Designing a minibinder for a nitrogen fixation protein

The target is a nitrogen fixation protein from Alphaproteobacteria, or possibly one domain of it. Its site combines strands bearing hydrophobic side chains, neighboring loops, and a helix with both polar and nonpolar residues.

Target sequence: MSNQKTCPSTTGDTATAEIIGVIGTDGLVRNIPTPIPLTDEMRESVGPRPERIFRLAGPCMEGRCANWQNKACALIDRMREQAERLQLATDAADKLPRCAIRPTCVWWRQRGPEACQICPQVAYNPS

The starting binder, a helical protein of 71 residues: SLEEKIEILIEFASTLFRKSGGNEKDLRKFIKKVKSASSYKEIENAIRKLFPKYKKARIAVLILFRKLFLN

All structures and binding effects here are model predictions, and experiments might show something different. The binder meets the target with its first and fourth helices. Each step mutates the incumbent, the best binder so far.

1. Binder Phe12, on the first helix, rests against target Val22 and Phe54. What does F12M do? Prediction: Computed binding is about the same, and the incumbent stays. The binder shifts, with Met12 meeting target Met42 and Phe54, while other contacts form and break. A flexible hydrophobic side chain seems able to replace the ring.

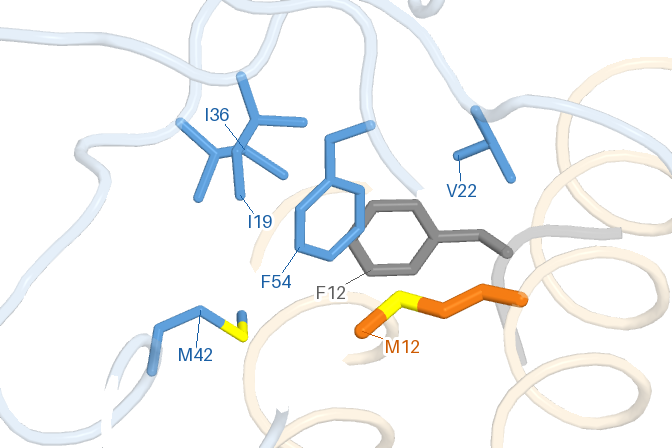
F12M, with the old side chain gray, the new one orange, and target residues including Val22, Met42 and Phe54 blue. Each close-up shows one of several predicted models, with close polar atoms joined by dashes; the text follows the consensus of the predictions, so the two can differ.

2. Binder Ile8 grazes target Asn31 and Ile32. On the fourth helix, Lys56 touches target Glu41 and forms a salt bridge with Glu44, while Ala60 and Ile63 meet target Met42 and Ile36, respectively. How does I8H/K56Y/A60N/I63Y fare? Prediction: The modelled interface deteriorates, and the set is dropped. No reliable binding arrangement emerges. Added polarity near hydrophobic target residues may contribute, but no single mutation can be blamed.

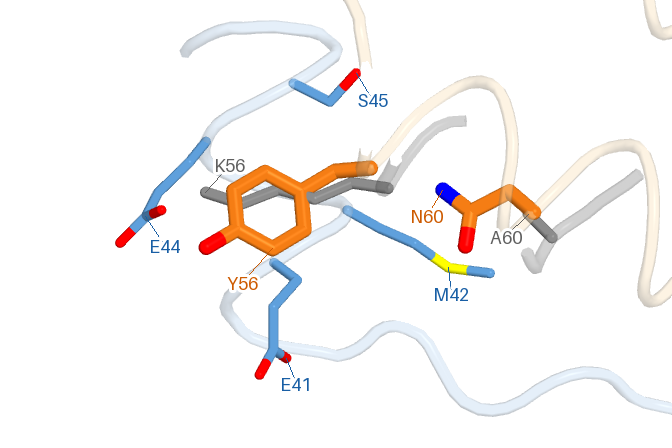
K56Y and A60N beside target Glu41, Met42, Glu44 and Ser45.

3. Binder Leu16 lies against target Phe54, and binder Ile63 against target Ile36. What follows from L16I/I63Y? Prediction: The pair is predicted to be neutral and is not kept. Tyr63 still contacts target Ile36, while Ile16 only brushes target Val46. Position 63 apparently has room for a ring in this pose.

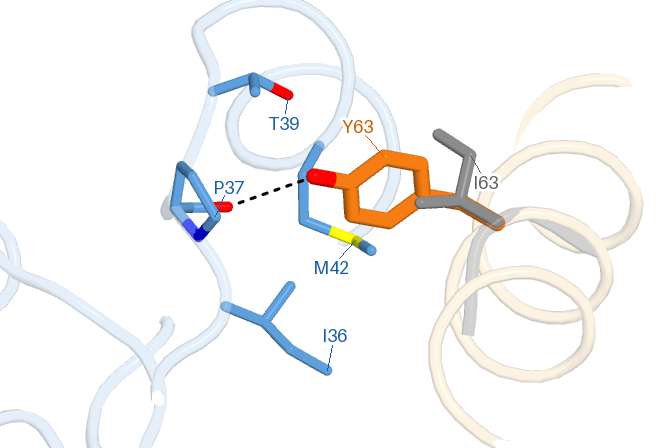
I63Y near target Ile36, Pro37, Thr39 and Met42, with the old binder laid onto the new pose.

4. Binder Ile59, on the fourth helix, makes no lasting contact with the target. Does I59T matter? Prediction: Computed binding goes up sharply, giving a new incumbent. Thr59 meets target Ser45 and the pose shifts. Binder Ile8 settles against target Val22 and Ile32, and binder Glu4 forms a salt bridge with target Arg98, although some contacts with target Ile53 and Glu41 disappear. The smaller, polar threonine probably suits the serine opposite and lets the binder reseat.

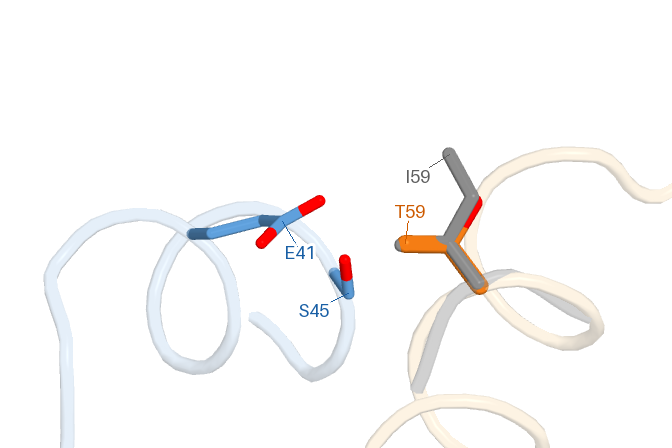
I59T near target Glu41 and Ser45, with the old binder laid onto the new pose.

5. Binder Phe12 now touches target Val22, Ile53 and Phe54, whereas Lys25, on the binder's second helix, has no regular partner. What comes of F12L/K25R? Prediction: The modelled interface improves, and both mutations are carried forward. Leu12 retains target Phe54, Arg25 remains unengaged, and binder Glu11 gains a hydrogen bond to target Thr25. The smaller leucine may let the first helix settle better, though its effect is not isolated.

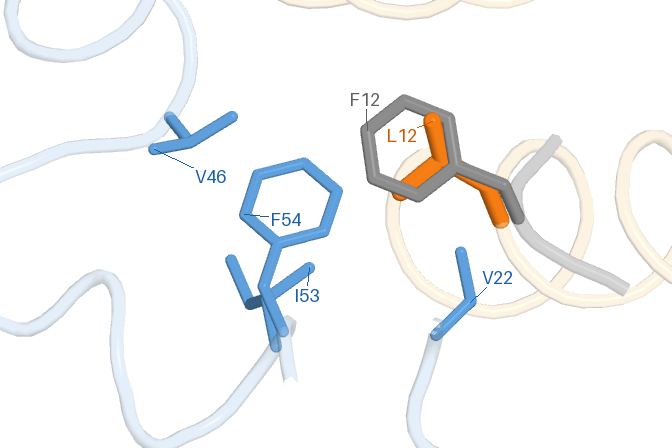
F12L among target Val22, Val46, Ile53 and Phe54.

6. Binder Leu16 lightly touches target Ile53, and binder Ala60 skims target Met42, Ser45 and Val46. What happens with the larger side chains of L16Y/A60T? Prediction: Computed binding goes down steeply, so the incumbent stands. Tyr16 reaches target Val46 and Thr60 hydrogen-bonds to target Ser45, but binder Thr59 loses that serine and binder Glu11 loses its bond to target Thr25. The extra bulk may displace more useful contacts than it creates.

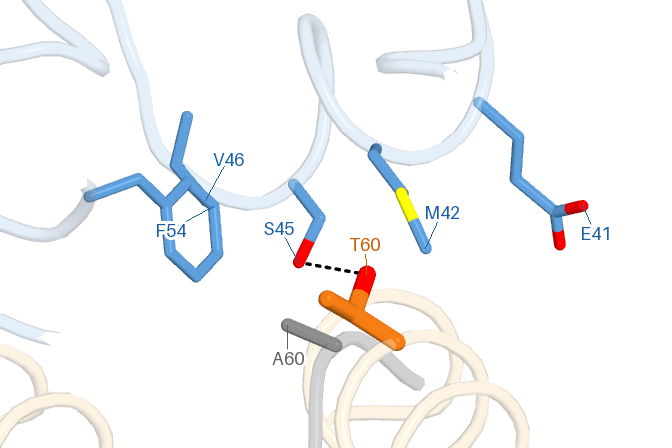
A60T with target Glu41, Met42, Ser45, Val46 and Phe54.

7. Binder Glu11 lies against target Gly24 and Arg30 and hydrogen-bonds to Thr25. Binder Leu12, Lys56 and Lys67 touch target Phe54, Ser45 and Ile36, respectively. How does E11R/L12N/K56M/K67D compare? Prediction: It is predicted to be strongly deleterious and is discarded. The binder cannot be placed with confidence. Plausibly, Arg11 is repelled by target Arg30, and polar Asn12 is a poor partner for target Phe54.

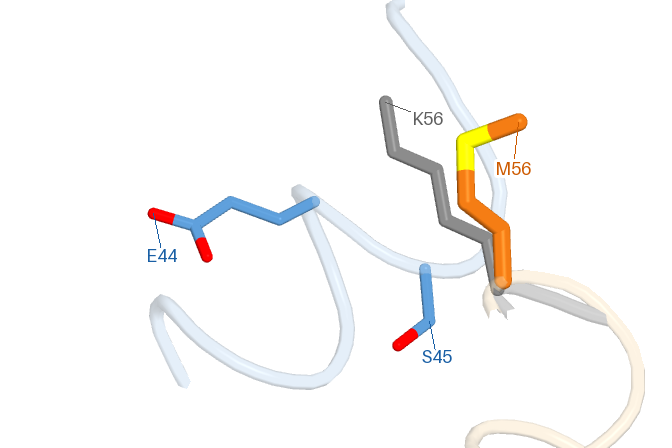
K56M near target Glu44 and Ser45, with the variant laid onto the earlier design's pose.

8. Binder Lys41 and Pro52 have no stable target contacts. Binder Ala57 just reaches target Ser45, and binder Leu64 grazes target Val22 and Ile36. What is the effect of K41R/P52S/A57P/L64F? Prediction: The set is predicted to be beneficial and joins the incumbent. Phe64 nestles against target Val22, Ile32, Ile36 and Phe54, and binder Ala60 now rests on target Ser45. The other mutated residues gain no contacts, so the ring filling a hydrophobic patch is the likeliest cause, though unproven.

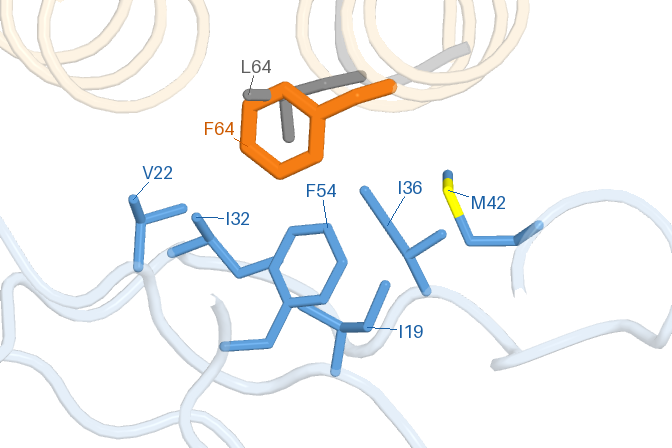
L64F among target Ile19, Val22, Ile32, Ile36, Met42 and Phe54.

9. Binder Lys5 brushes target Pro33, and Tyr40, on the binder's third helix, does not engage the target. What does K5R/Y40F bring? Prediction: Computed binding holds level, and the incumbent remains. Neither new residue makes a lasting contact, which fits conservative changes outside the core of the interface.

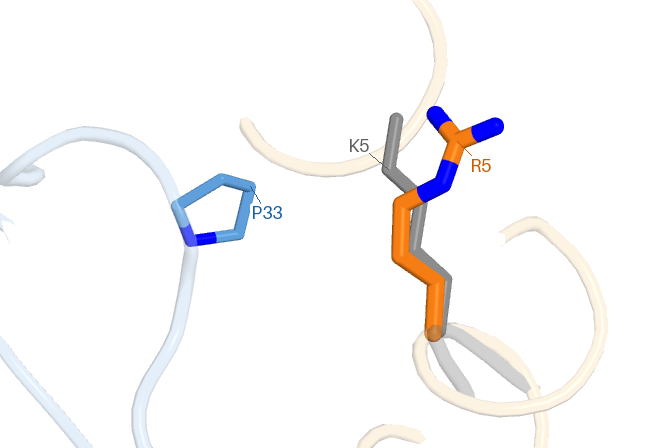
K5R beside target Pro33.

10. Binder Glu4 now only skims target Arg98, while binder Ile8 contacts target Val22, Arg30 and Ile32. Binder Glu11 and Leu12 still meet target Thr25 and Phe54, respectively. Where does E4D/I8F/E11L/L12R lead? Prediction: The modelled interface deteriorates severely, and the variant is dropped. Its placement is too uncertain to show contacts. Leu11 cannot make glutamate's side-chain hydrogen bonds, and Arg12 brings charge to a hydrophobic patch, so either could be costly, as could the bulk of Phe8.

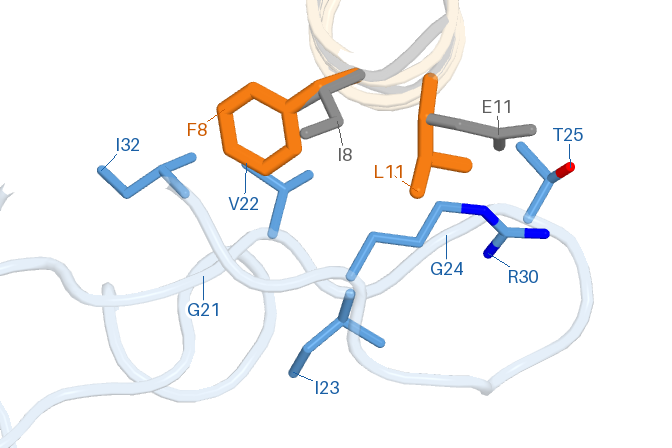
I8F and E11L near target Val22, Thr25, Arg30 and Ile32, with the variant laid onto the earlier design's pose.

11. Binder Lys5 sits lightly against target Pro33, and Asn23, in a binder loop, has no regular partner. Does K5R/N23S change anything? Prediction: The pair is predicted to be neutral and is left behind. Arg5 grazes the same proline and Ser23 stays unengaged, so the target probably sees much the same surface.

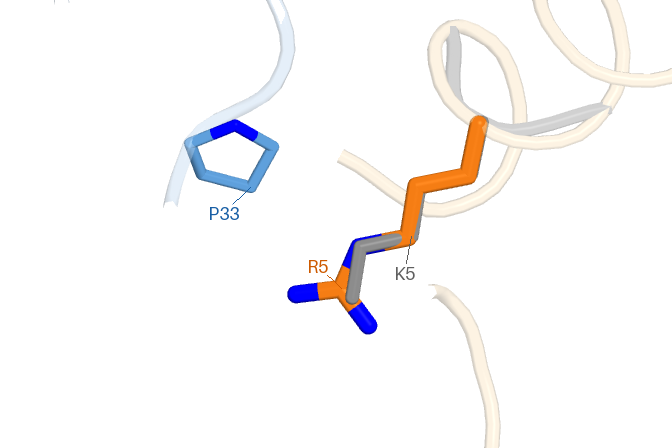
K5R with target Pro33.

12. Binder Leu16 rests on target Ile53, and binder Ala60 on target Ser45. How does L16F/A60M do? Prediction: Computed binding goes down markedly, and neither mutation is kept. Phe16 touches target Val46 and Ile53, and Met60 spreads over target Met42, Ser45, Val46 and Phe54. However, binder Lys56 loses target Ser45, and binder Phe64 loses target Ile32. As in step 6, enlarging both positions may wedge their neighbors away.

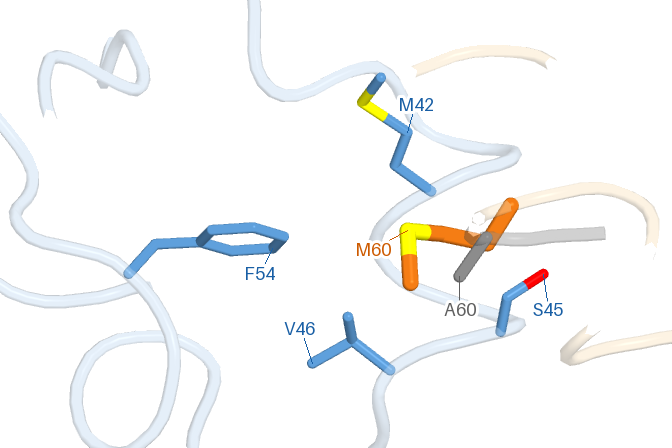
A60M against target Met42, Ser45, Val46 and Phe54.

13. Binder Thr15 skims target Ile23 and Thr25, while binder Lys33 makes no persistent contact. What results from T15V/K33R? Prediction: The modelled interface is about as good as before, so the incumbent stays. Val15 meets target Gly24 and Thr25, but binder Glu11 gives up its contact with the former and a hydrogen bond to the latter. Arg33 remains unengaged, and the gains and losses seem to cancel.

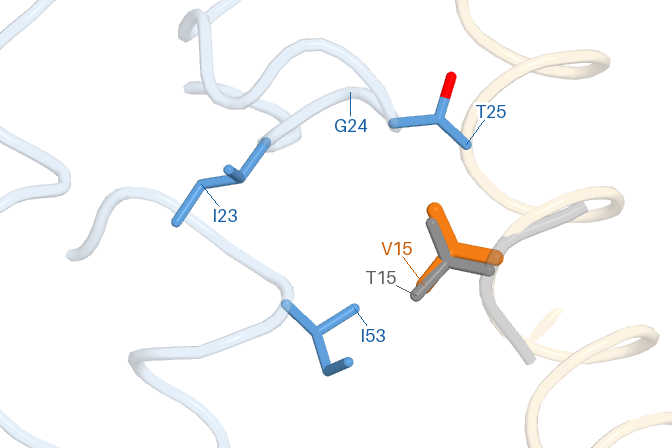
T15V near target Ile23, Gly24, Thr25 and Ile53.

14. Binder Ile63 now lies against Glu41 and Met42 on the target's helix. What happens when I63G removes its side chain? Prediction: The mutation is predicted to be deleterious, and isoleucine is retained. Gly63 makes no lasting contact, and binder Phe64 loses target Ile32. Lost nonpolar packing is a likely cause, perhaps compounded by glycine's tendency to loosen a helix.

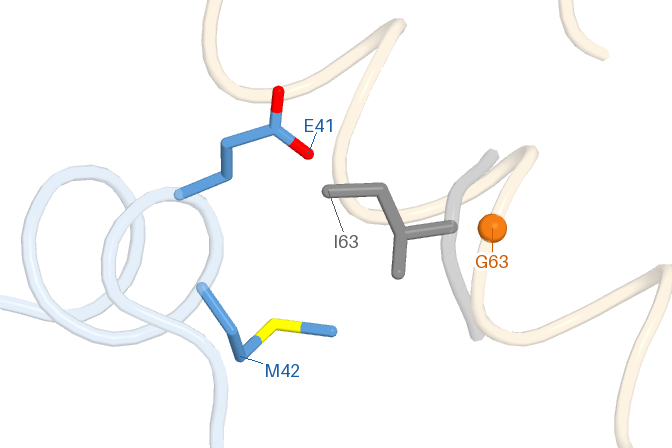
I63G opposite target Glu41 and Met42.

15. Binder Thr15 still only grazes target Ile23 and Thr25. What does T15V do alone? Prediction: Computed binding is essentially unchanged, and the mutation is not adopted. Val15 rests on target Thr25, while binder Glu11 again loses a hydrogen bond to that residue. The valine by itself therefore appears to trade a polar contact for a nonpolar one of similar worth.

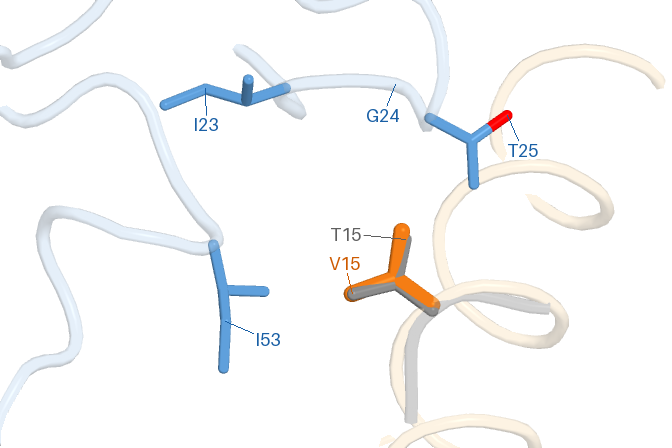
T15V with target Ile23, Gly24, Thr25 and Ile53.

16. Binder Leu12 touches target Phe54, binder Lys56 and Ile63 lie along the target's helix, and binder Phe64 covers the hydrophobic patch. How does L12F/K56A/I63R/F64W turn out? Prediction: The modelled interface deteriorates greatly, and the incumbent holds. No dependable pose is found. Earlier designs accommodate Phe12, but together with Trp64 it may overfill the patch, and Arg63 puts a charge beside target Met42.

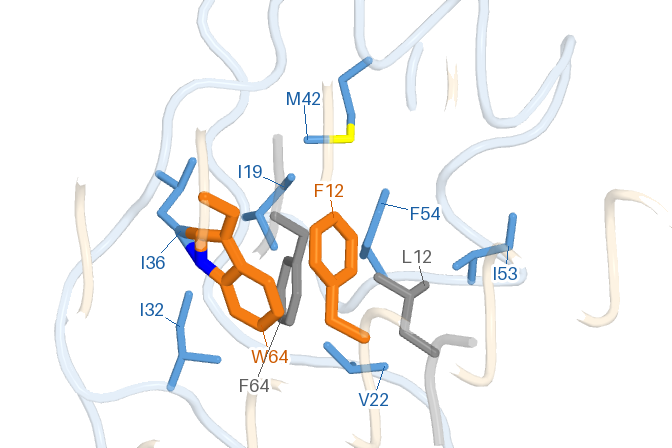
F64W and L12F among target Val22, Ile32, Ile36, Ile53 and Phe54.

17. Binder Glu4 brushes target Arg98, binder Lys56 and Ala60 both touch target Ser45, and binder Ile63 meets target Glu41 and Met42. What about E4R/K56L/A60G/I63F? Prediction: Computed binding goes down, and the set is rejected. Arg4 grazes target Arg30 and Asn31, Leu56 disengages, the Gly60 backbone hydrogen-bonds to target Glu41, and Phe63 lies on target Ile36, Pro37 and Thr39. Binder Pro57 and Phe64 also gain contacts, but charge repulsion at position 4 or a more flexible helix may outweigh the gains.

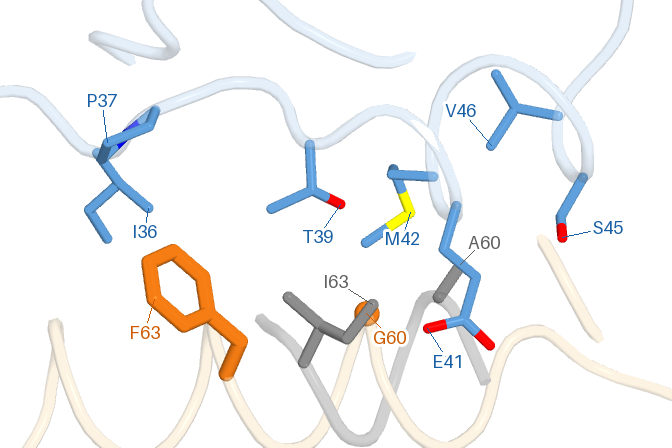
I63F and A60G near target Ile36, Pro37, Thr39, Glu41 and Ser45.

18. Neither binder Tyr40 nor Leu70, near the end of the fourth helix, is in regular contact with the target. Does Y40F/L70V make a difference? Prediction: These mutations are predicted to be neutral and are not carried forward. Both new side chains also stay clear of the target, which probably explains the result.

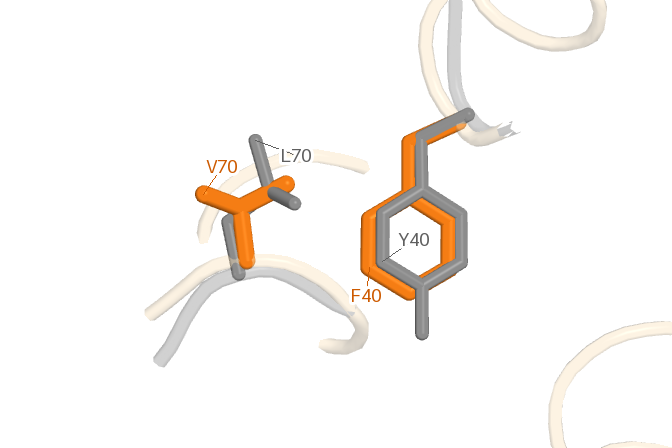
Y40F and L70V, with no target residue close enough to be drawn.

19. Binder Ile8 and Phe64 share target Val22 and Ile32, binder Lys56 touches target Ser45, and binder Ile63 contacts target Glu41 and Met42. What does I8L/K56R/I63K/F64W produce? Prediction: Computed binding goes down a long way, leaving the incumbent in place. There is no trustworthy pose to inspect. As in step 16, tryptophan at 64 accompanies a positive charge at 63, suggesting that one or both fit poorly.

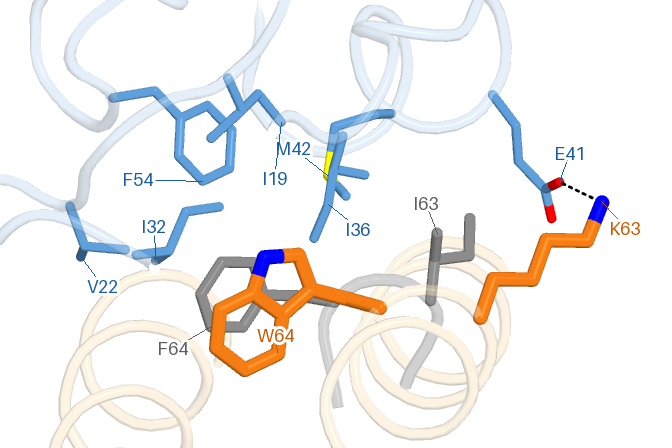
F64W and I63K among target Val22, Ile32, Ile36, Glu41, Met42 and Phe54.

The best design overall comes from step 8. It carries F12L/K25R/K41R/P52S/A57P/I59T/L64F, its interface is modelled with confidence, and its predicted binding is far better than that of the starting binder.

Final sequence: SLEEKIEILIELASTLFRKSGGNERDLRKFIKKVKSASSYREIENAIRKLFSKYKKPRTAVLIFFRKLFLN

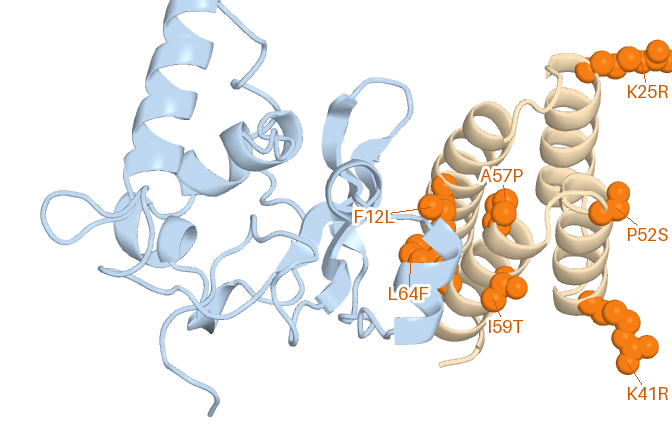
The whole final complex, with the target pale blue, the binder pale orange, and side chains that differ from the start as orange spheres.

The predictions favor a binder that covers the target's hydrophobic patch with well-fitted nonpolar side chains. Binder Phe64 spans target Val22, Ile32, Ile36 and Phe54, supported by binder Ile8, Leu12, Leu16, Lys67 and Leu68. Position 12 also accepts phenylalanine or methionine. Along the target's helix, the predictions favor a small polar threonine at binder position 59, the only gain traced to a single mutation, together with a compact Ala60 and a substantial hydrophobic side chain at 63. At the rim, binder Glu11 hydrogen-bonds to target Thr25, binder Lys19 hydrogen-bonds to the backbone of target Val46, and binder Lys56 rests on target Ser45.

The predictions disfavor glycine at binder position 63. Less certainly, because the mutations come in groups, they also argue against enlarging 16 and 60 together, placing polar or charged residues at 12, replacing Glu11, and pairing Trp64 with a positive charge at 63. Conservative changes away from the interface do little alone, and added bulk is best avoided where it displaces the contacts of its neighbors.